# Substitutions in an antibody against a Nakamurella winged helix-turn-helix regulator

The antibody Fv in this study covered a mixed surface on a winged helix-turn-helix transcriptional regulator from Nakamurella. The patch comprised a helix bearing an arginine among small side chains, neighbouring strands with hydrophobic residues, and an acidic loop.

Target sequence: MRGPMLAKIGRALTRDSGLSLPDYEVLVALSESDEGVVHVQDLLRSTDWEASRMSHHLSRMQTRGLVLRRPCPSDGRSSEVVLTRAGRTAIEQAAPRHVRAVRAEFIDLLSDEQLRVLGEIDQVIVEHLGDAAQLSGDCGTAEPGPDAR

Starting antibody: VH: DVQLQESGPSLVKPSQTLSLTCSVTGDSITVGLWSWIRKFPGNRLEYMGFVYFSGSTSYNPSLKSRISITRDTSKNQYYLDLNSVTTEDTATYYCANGHDQYWGQGTLVTVSA VL: DIVLTQSPATLSVTPGNSVSLSCRASQSVSYNLHWYQQKSHESPRLLIKYGNVLDSGIPSRFSGSGSGTDFTLSINSVETEDFGMYFCQQDYNHYVTFGGGTKLEIK

Backbone model:
Amino acid sequence: MRGPMLAKIGRALTRDSGLSLPDYEVLVALSESDEGVVHVQDLLRSTDWEASRMSHHLSRMQTRGLVLRRPCPSDGRSSEVVLTRAGRTAIEQAAPRHVRAVRAEFIDLLSDEQLRVLGEIDQVIVEHLGDAAQLSGDCGTAEPGPDAR
Amino acid sequence: DVQLQESGPSLVKPSQTLSLTCSVTGDSITVGLWSWIRKFPGNRLEYMGFVYFSGSTSYNPSLKSRISITRDTSKNQYYLDLNSVTTEDTATYYCANGHDQYWGQGTLVTVSA
Amino acid sequence: DIVLTQSPATLSVTPGNSVSLSCRASQSVSYNLHWYQQKSHESPRLLIKYGNVLDSGIPSRFSGSGSGTDFTLSINSVETEDFGMYFCQQDYNHYVTFGGGTKLEIK
């Protein structure tokens, strides 16, 4: 069920904006930062991607001019990802139509009661995963939850 | 080895439309952002607008009623039209690409009766 | 509308000395501040992007620092080819703006 829905939403996003779902996910994370800059580790945490996948994808996005990697000013060993003007333009033009597509393919198909029940189910699962994942960022001993993406 | 080159008239009369062409070689205008920027006498730079790879545009609000940026992807060219010009539009006009690395050589356009 | 104020308007320097050029934004632009050089009869040349990232091919005597509202371009040991105009540019939002420029001239 989730695979066909994501494939349809992804095809619409690509047709309408030229962005892949992975592109969109990175750009959203950057656009939600007030500064338009995030550490690579924060991107890994928010996307739940593997580091090698993120590194390769950021390189392709940078070649397309959507993002820029730079050394962290306070620590030259770590990297930050900066949202470029082209990347900001891309997400701002894509987001309204993408939100409508997600609504049409998922939210609008469900009754208010189905959405409430789904929210209750989700809350139970999130609380279980949160209890297991409540560890420091230093050396995380959190039990990995299933990836629901 | 991206190259941009502006072309068009060097003299335009007030109230007419200023029309310029940017010819691009070494890269495709279907990727990134492609801009028009002008420099007035007295060394003031003004960002005029850009066309994005989708064909969408963004314009400086001070110009929005007069400016149009279009493109022809088959020729790898993009264009500036500035309507209803006055002598205050006299400037050197540059095209530039979306990594802000490559600029054309610039073309001086004088608006004079 | 974000106003960029560059100072000084003109800076006279003897080759070999170091200088710093200031760009102040009327509101925070985060790290979205870029520096350009323009010599007589040439197009602008990107030097520094995103506050502190040296563009490819730019000599290491150029460096950038700052964030938010206060930015500095530093030139260590000015060379004769460095004289000309220097502009800052912000692209933090949709309304890209430039500073008024600093002229670097021989003392």

Residues are numbered sequentially along each chain. At the outset, the heavy chain lay mainly against the target helix from Arg85 to Ala90, while the light chain reached the strands around Leu68 and Val82 and the loop at Asp34 and Glu35. Target Arg85 formed salt bridges with heavy-chain Asp100 and light-chain Asp91.

All structures, and every gain, loss or lack of change in binding, were computed estimates rather than measurements. Each mutant was compared with its parent, the best design up to that point, and its substitutions were carried forward only if it did better.

## 1. Light-chain Asn32Tyr

Asn32, in CDR-L1, only grazed target Glu35 and Leu83. Replacing it with tyrosine was predicted to boost binding, and this mutant became the parent.

The tyrosine rested against target Gly36 and Val82 and hydrogen-bonded to the backbone of Gly36 and Leu83. Light-chain Lys49 also gained contact with target Leu68. The longer side chain probably bridged a gap, offering a ring for packing and a hydroxyl for exposed backbone groups.

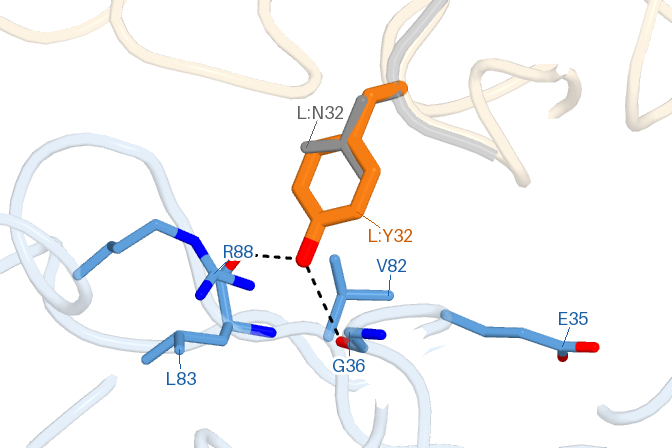
Light-chain Asn32Tyr near target Glu35, Gly36, Val82 and Leu83, with the old side chain gray, the new one orange and target residues blue. In every panel, a dashed line is a polar contact in that particular model; only those that persist from model to model count as bonds in the text.

## 2. Heavy-chain Leu33Ile + Tyr52Trp

Both residues faced the target helix: Leu33 in CDR-H1 touched Arg85, Ala86 and Thr89, and Tyr52 in CDR-H2 touched Thr89, Ala90 and Gln93. The pair was predicted to diminish binding and was dropped.

Trp52 kept the tyrosine's partners, but Ile33 reached only Ala86. The hydrogen bond from heavy-chain Ser56 to target Gln93 disappeared, as did the light-chain Lys49 contact. Isoleucine branches closer to the backbone than leucine and may have fitted the helix less well, although the tryptophan could also have contributed.

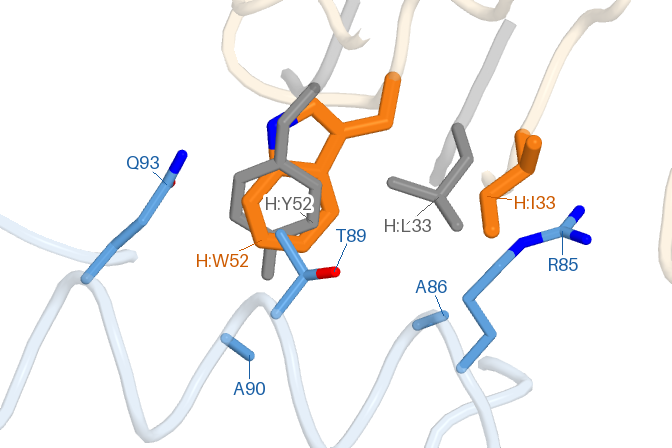
Heavy-chain Leu33Ile + Tyr52Trp beside target Arg85, Ala86, Thr89, Ala90 and Gln93.

## 3. Heavy-chain Ser56Trp + His99Asn

Ser56 in CDR-H2 hydrogen-bonded to target Gln93, while His99 in CDR-H3 touched target Thr84 and bonded to the Gly65 backbone. Together the substitutions boosted predicted binding, and both were carried forward.

Trp56 lay against target Thr89 and Gln93, and Asn99 hydrogen-bonded to the backbone of target Ala86. Heavy-chain Phe53 lost contact with target Ser17, and heavy-chain Ser54 its bond to Gln93. Broader coverage of the helix may have outweighed these losses, but neither substitution was tested alone.

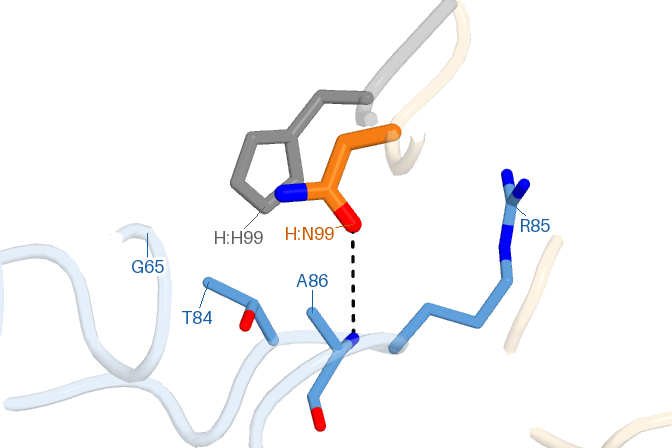
Heavy-chain His99Asn with target Gly65, Thr84, Arg85 and Ala86.

## 4. Light-chain Asn52Trp + Val96Trp

Asn52 in CDR-L2 hydrogen-bonded to target Arg70, and Val96 in CDR-L3 touched target Arg85. This mutant was predicted to diminish binding sharply, so the parent stood.

Trp52 packed against target Arg70 and Pro73 without the hydrogen bond, and Trp96 still met Arg85. Elsewhere, heavy-chain Asn99 and light-chain Tyr32 lost their bonds to target Ala86 and Gly36, respectively. Such scattered losses suggested that the added bulk had shifted the antibody's seating.

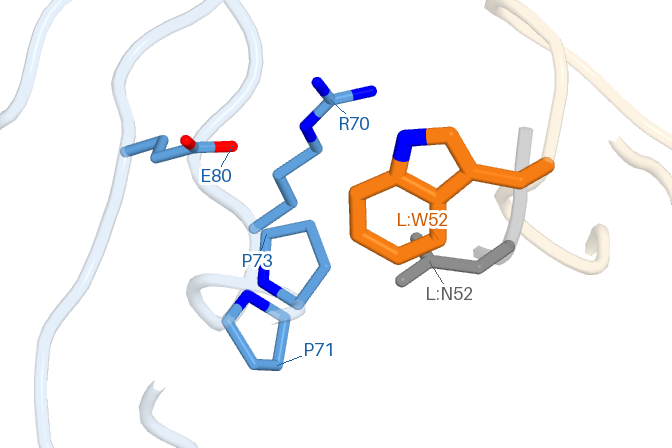
Light-chain Asn52Trp near target Arg70, Pro71, Pro73 and Glu80.

## 5. Light-chain His94Glu

His94 in CDR-L3 touched target Thr89 and Glu92, hydrogen-bonding to the latter. Glutamate left predicted binding essentially unchanged and was not adopted.

Glu94 made no persistent contact with the target. The histidine's interactions therefore seemed to be worth little, as often happens when water can satisfy the same polar groups.

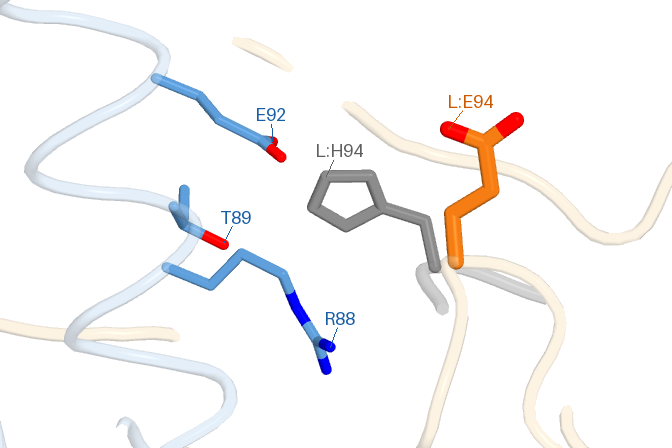
Light-chain His94Glu with target Arg88, Thr89 and Glu92.

## 6. Heavy-chain Leu33Phe + light-chain Tyr31Trp

Leu33 lay on target Arg85, Ala86 and Thr89, and Tyr31 in CDR-L1 on target Val37 and Arg70. Enlarging both was predicted to diminish binding, and neither change was kept.

Phe33 lost Thr89, while Trp31 retained the same partners. Heavy-chain Tyr47 gained contact with target Arg85, but light-chain Ser30, Lys49 and Asn52 all lost interactions. Like isoleucine, phenylalanine may have matched the helix less well than leucine, though again a second substitution clouded the comparison.

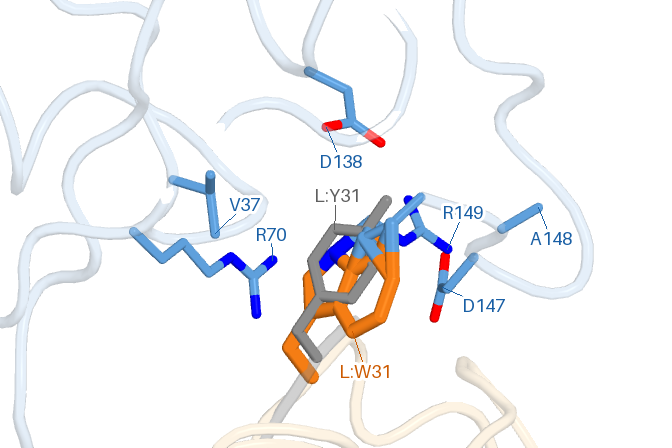
Light-chain Tyr31Trp with target residues including Val37 and Arg70.

## 7. Light-chain Tyr31Gln + Tyr32Ala

Tyr31 contacted target Val37 and Arg70, while Tyr32 engaged target Gly36, Val82 and Leu83. Predicted binding diminished when both rings were removed, and the parent was retained.

Gln31 hydrogen-bonded to Arg70, but Ala32 had no lasting contact. Given the first mutant, the loss at position 32 was the likelier cause, since a methyl group can neither reach as far as tyrosine nor form hydrogen bonds.

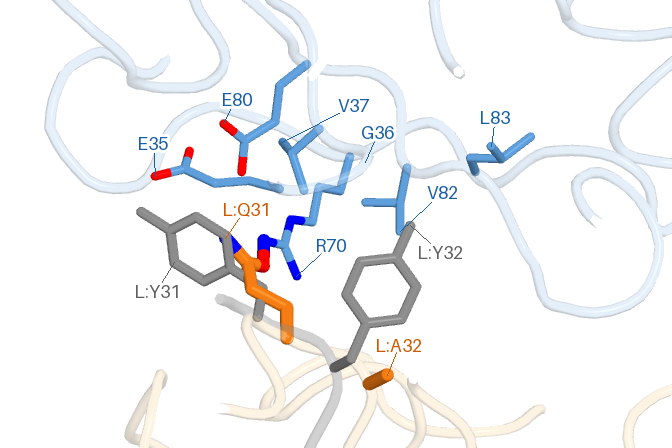
Light-chain Tyr31Gln + Tyr32Ala near target Gly36, Val37, Arg70, Val82 and Leu83.

## 8. Heavy-chain Phe50Tyr + Gly98Asn

Phe50 in CDR-H2 touched target Thr89, and Gly98 in CDR-H3 hydrogen-bonded through its backbone to target Arg85. The predicted effect on binding was about neutral, so the parent stayed.

Tyr50 added a hydrogen bond to Thr89. However, Asn98 lost the bond to Arg85 and merely brushed the target, and heavy-chain Trp56 lost contact with Thr89. Gains and losses may have cancelled.

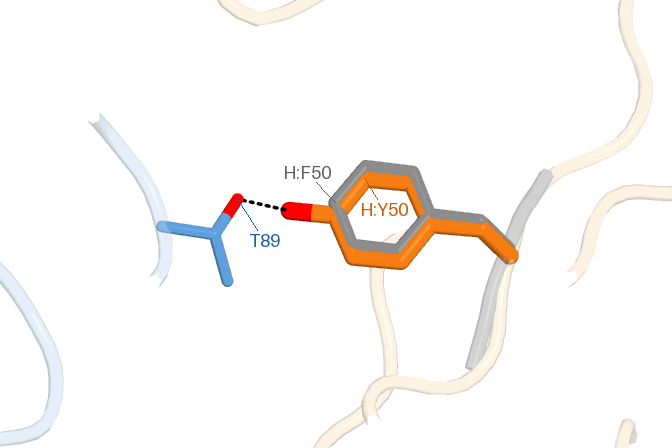
Heavy-chain Phe50Tyr at target Thr89, with the parent superimposed on the mutant's pose.

## 9. Light-chain Tyr31Ala + His94Arg

Tyr31 rested on target Val37 and Arg70, and His94 on target Thr89 and Glu92. The combination was predicted to boost binding and became the new parent.

Ala31 scarcely reached the tyrosine's partners, and Arg94 held no stable contact. Light-chain Tyr92 gained packing against target Glu35, while light-chain Asn52 lost its bond to Arg70 and light-chain Val96 its packing on Arg85. These contacts did not readily explain the gain. A smaller residue 31 might have eased crowding, or Arg94 might have complemented nearby target Glu92 from a distance.

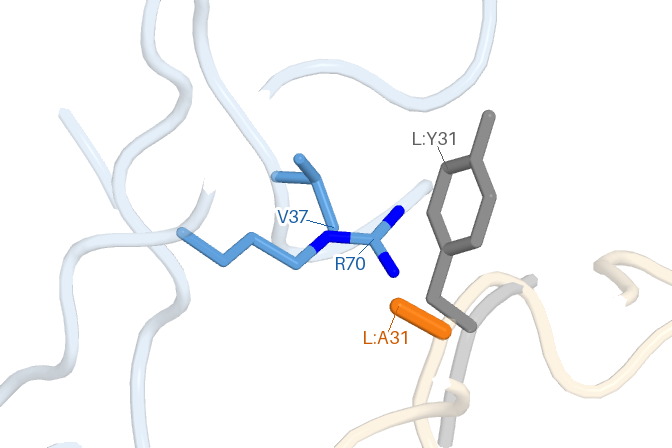
Light-chain Tyr31Ala beside target Val37 and Arg70.

## 10. Heavy-chain Trp56Ser + light-chain Tyr32Arg

Trp56 covered target Thr89 and Gln93, and Tyr32 spanned target Gly36, Val82 and Leu83. Replacing both was predicted to diminish binding greatly, and the mutant was discarded.

The antibody could not be placed reliably, so no new contacts could be read. Serine had been tolerated at position 56 in earlier parents, which cast suspicion on the arginine, or on removing aromatic packing from both chains at once.

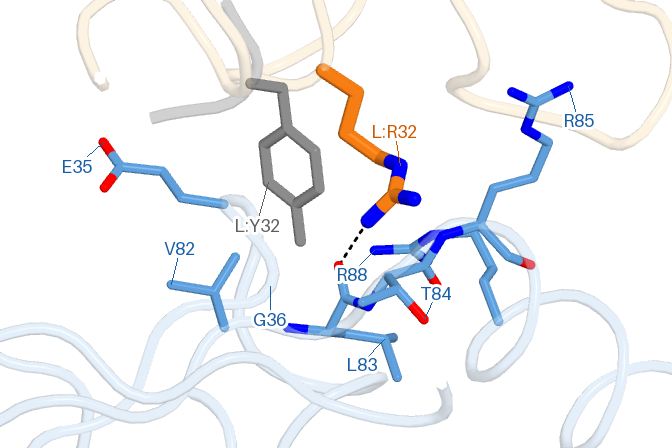
Light-chain Tyr32Arg with target Gly36, Val82, Leu83, Arg85 and Arg88.

## 11. Light-chain Tyr50Leu

Tyr50 in CDR-L2 lay across target Leu68, Val82 and Thr84, with its backbone hydrogen-bonded to Arg70. Leucine diminished predicted binding and was not kept.

Leu50 preserved the backbone bond and the contacts with Leu68 and Val82, but missed Thr84. Hydrophobic character alone was apparently insufficient, and the patch seemed to suit the reach and flat face of tyrosine.

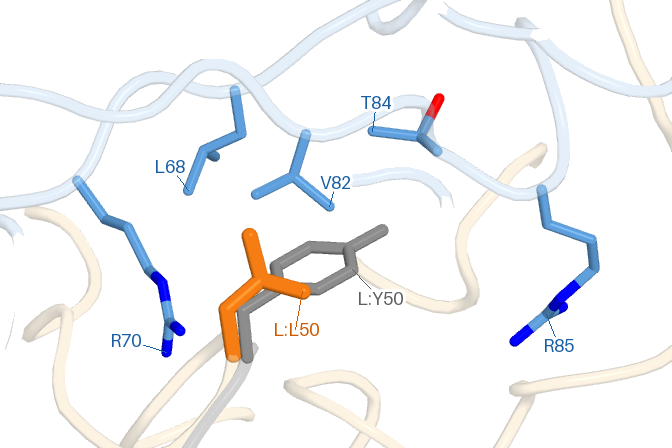
Light-chain Tyr50Leu near target Leu68, Arg70, Val82 and Thr84.

## 12. Light-chain Tyr32Arg + Lys49Phe

Tyr32 packed against target Gly36, Val82 and Leu83, and the framework residue Lys49 touched target Leu68. The prediction was for severely diminished binding, leaving the parent in place.

Phe49 still touched Leu68. Arg32 kept the bond to the Leu83 backbone but lost the tyrosine's packing and its bond to Gly36, and sat close to target Arg88. Light-chain Tyr92 also let go of the acidic loop. Lost packing and repulsion between the arginines were plausible causes, though a cost from Phe49 could not be excluded.

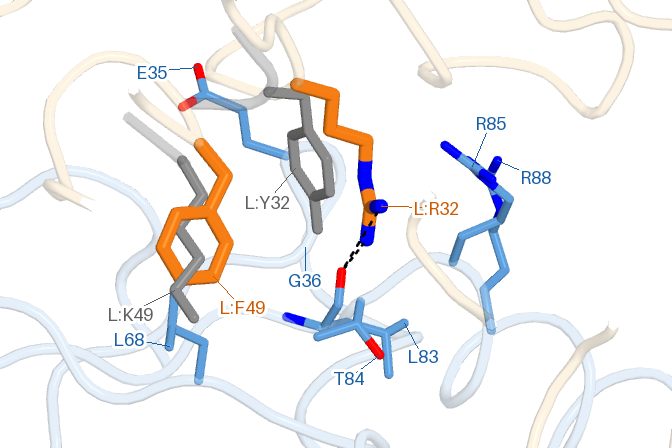
Light-chain Tyr32Arg + Lys49Phe with target Gly36, Leu68, Leu83 and Arg88.

## 13. Light-chain Tyr32Phe + Val96Tyr

Tyr32 hydrogen-bonded to the backbone of target Gly36 and Leu83, whereas Val96 now only skimmed target Arg85. This pair was predicted to diminish binding strongly and was set aside.

Phe32 packed against target Gly36, Val37 and Val82 but, lacking a hydroxyl, lost the hydrogen bonds. Tyr96 pressed on Arg85. A new bond from light-chain Gln89 to Arg85 and a salt bridge from light-chain Arg94 to target Glu92 did not compensate. The missing hydroxyl may have been responsible, but so may crowding at position 96, where tryptophan had also accompanied a large decline.

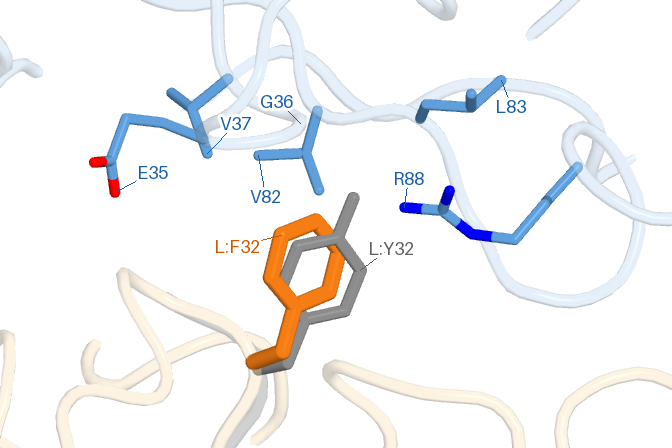
Light-chain Tyr32Phe beside target Gly36, Val37, Val82 and Leu83.

## 14. Heavy-chain Tyr52Lys

Tyr52 lay along the target helix at Thr89, Ala90 and Gln93. Lysine alone was enough to diminish predicted binding greatly, so the tyrosine stayed.

Lys52 still touched Thr89 and Gln93 and even hydrogen-bonded to Gln93, but it lost Ala90. A flexible, charged side chain was probably a poor replacement for a rigid ring over this uncharged stretch of helix.

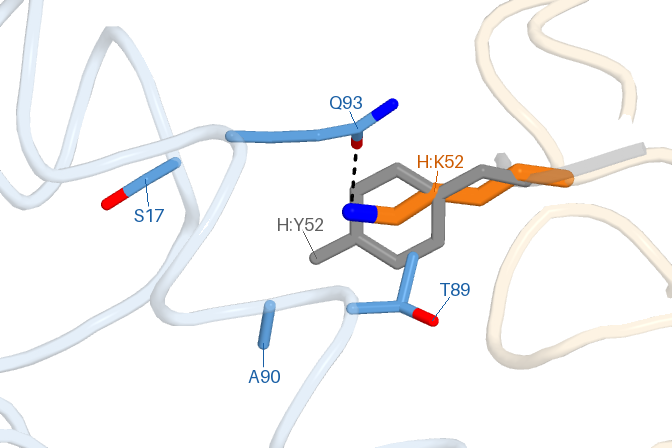
Heavy-chain Tyr52Lys with target Ser17, Thr89, Ala90 and Gln93.

## 15. Light-chain Ser30Ile + Val53Ile

Ser30 in CDR-L1 hydrogen-bonded to the backbone and side chain of target Glu35, and Val53 in CDR-L2 touched target Arg70. Binding was predicted to diminish steeply, and the mutant was dropped.

Ile53 kept the Arg70 contact. Ile30 touched Glu35 without hydrogen-bonding to it, and light-chain Tyr92 lost its hold on target Asp34 and Glu35. The losses clustered at the acidic loop, suggesting that it needed a polar partner at position 30, although that substitution was not isolated.

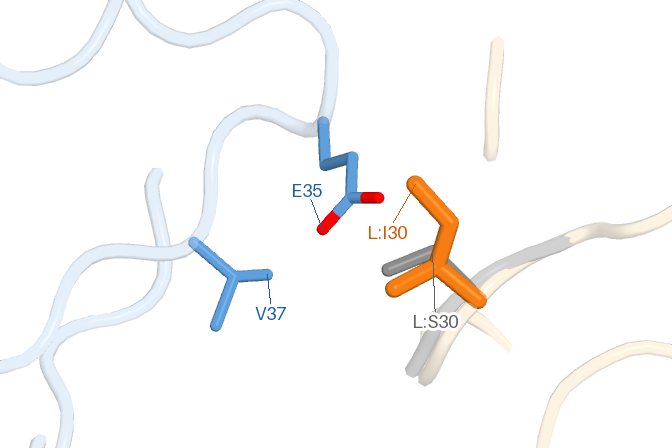
Light-chain Ser30Ile near target Glu35 and Val37.

## 16. Light-chain Tyr50Glu + Asp91Trp

Tyr50 covered target Leu68, Val82 and Thr84, while Asp91 in CDR-L3 formed a salt bridge with target Arg85. The substitutions were predicted to diminish binding drastically, and neither was retained.

No dependable model of the complex emerged. On chemical grounds either change could have hurt: one put a charge against a largely hydrophobic patch, and the other replaced a charge partner of Arg85 with a bulky ring.

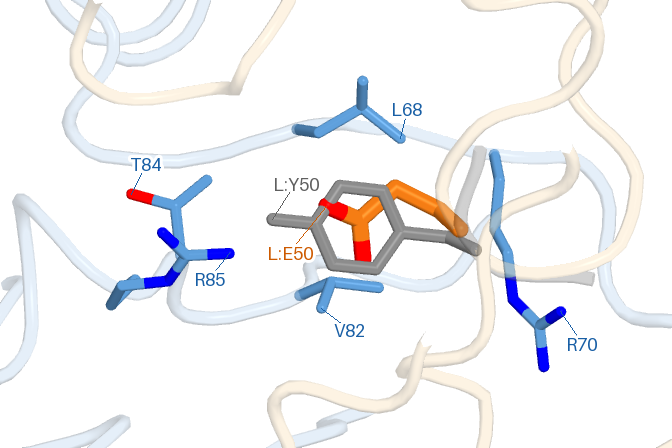
Light-chain Tyr50Glu, superimposed on the parent's pose, with target Leu68, Arg70, Val82 and Thr84.

## 17. Light-chain Ala31Glu + Asp91Tyr

Ala31 hardly touched target Val37 and Arg70, and Asp91 was paired with target Arg85. Greatly diminished binding was predicted, and the parent was kept.

The antibody's position was again too uncertain to assign contacts. Both mutants lacking Asp91 had behaved this way, which pointed to the salt bridge or the limited room around it, although each carried a second substitution.

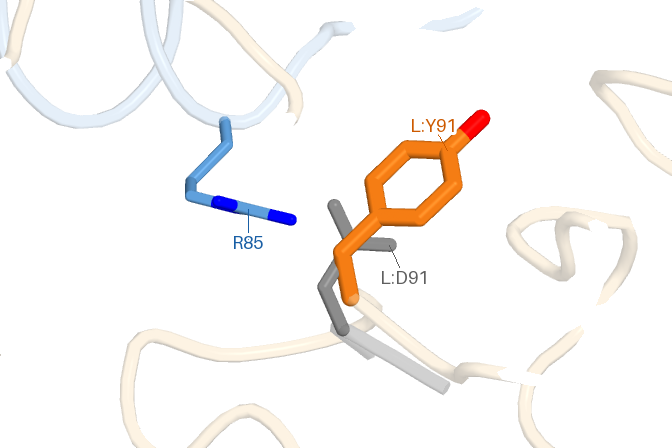
Light-chain Asp91Tyr, superimposed on the parent's pose, beside target Arg85.

## The resulting antibody

Mutant 9 was the best design overall, with predicted binding far above that of the starting antibody. It carried heavy-chain Ser56Trp + His99Asn and light-chain Tyr31Ala + Asn32Tyr + His94Arg, and its interface was modelled with confidence.

Final antibody: VH: DVQLQESGPSLVKPSQTLSLTCSVTGDSITVGLWSWIRKFPGNRLEYMGFVYFSGWTSYNPSLKSRISITRDTSKNQYYLDLNSVTTEDTATYYCANGNDQYWGQGTLVTVSA VL: DIVLTQSPATLSVTPGNSVSLSCRASQSVSAYLHWYQQKSHESPRLLIKYGNVLDSGIPSRFSGSGSGTDFTLSINSVETEDFGMYFCQQDYNRYVTFGGGTKLEIK

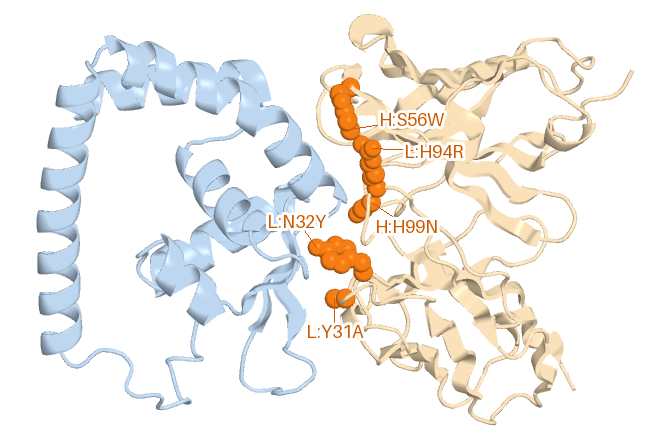
The final complex, with the target pale blue, the antibody pale orange and the side chains that differ from the start as orange spheres.

## What this target wanted from a binder

Between the target's acidic loop and strands, the predictions favored tyrosine at light-chain position 32, combining ring packing with hydrogen bonds to the backbone of target Gly36 and Leu83. This was the only gain traced to a single substitution, and every later mutant that replaced it fared worse. Nearby, they favored light-chain Tyr50 over leucine on target Leu68, Val82 and Thr84 and, less certainly, a small hydrogen-bonding residue such as light-chain Ser30 at target Glu35.

Along the target helix, the predictions favored uncharged packing. The clearest case was the ring of heavy-chain Tyr52, with paired substitutions lending support to heavy-chain Leu33 and Trp56. In the best design, target Arg85 kept its acidic partners, light-chain Asp91 and heavy-chain Asp100, although the latter was never varied. Light-chain positions 31 and 94 needed little direct contact.

The predictions argued against lysine at heavy-chain position 52 and, on the evidence of paired substitutions, against a positive charge at light-chain position 32 or large rings at light-chain positions 91 and 96. Added bulk or an extra hydrogen bond did not reliably boost predicted binding when it came at the expense of the existing fit.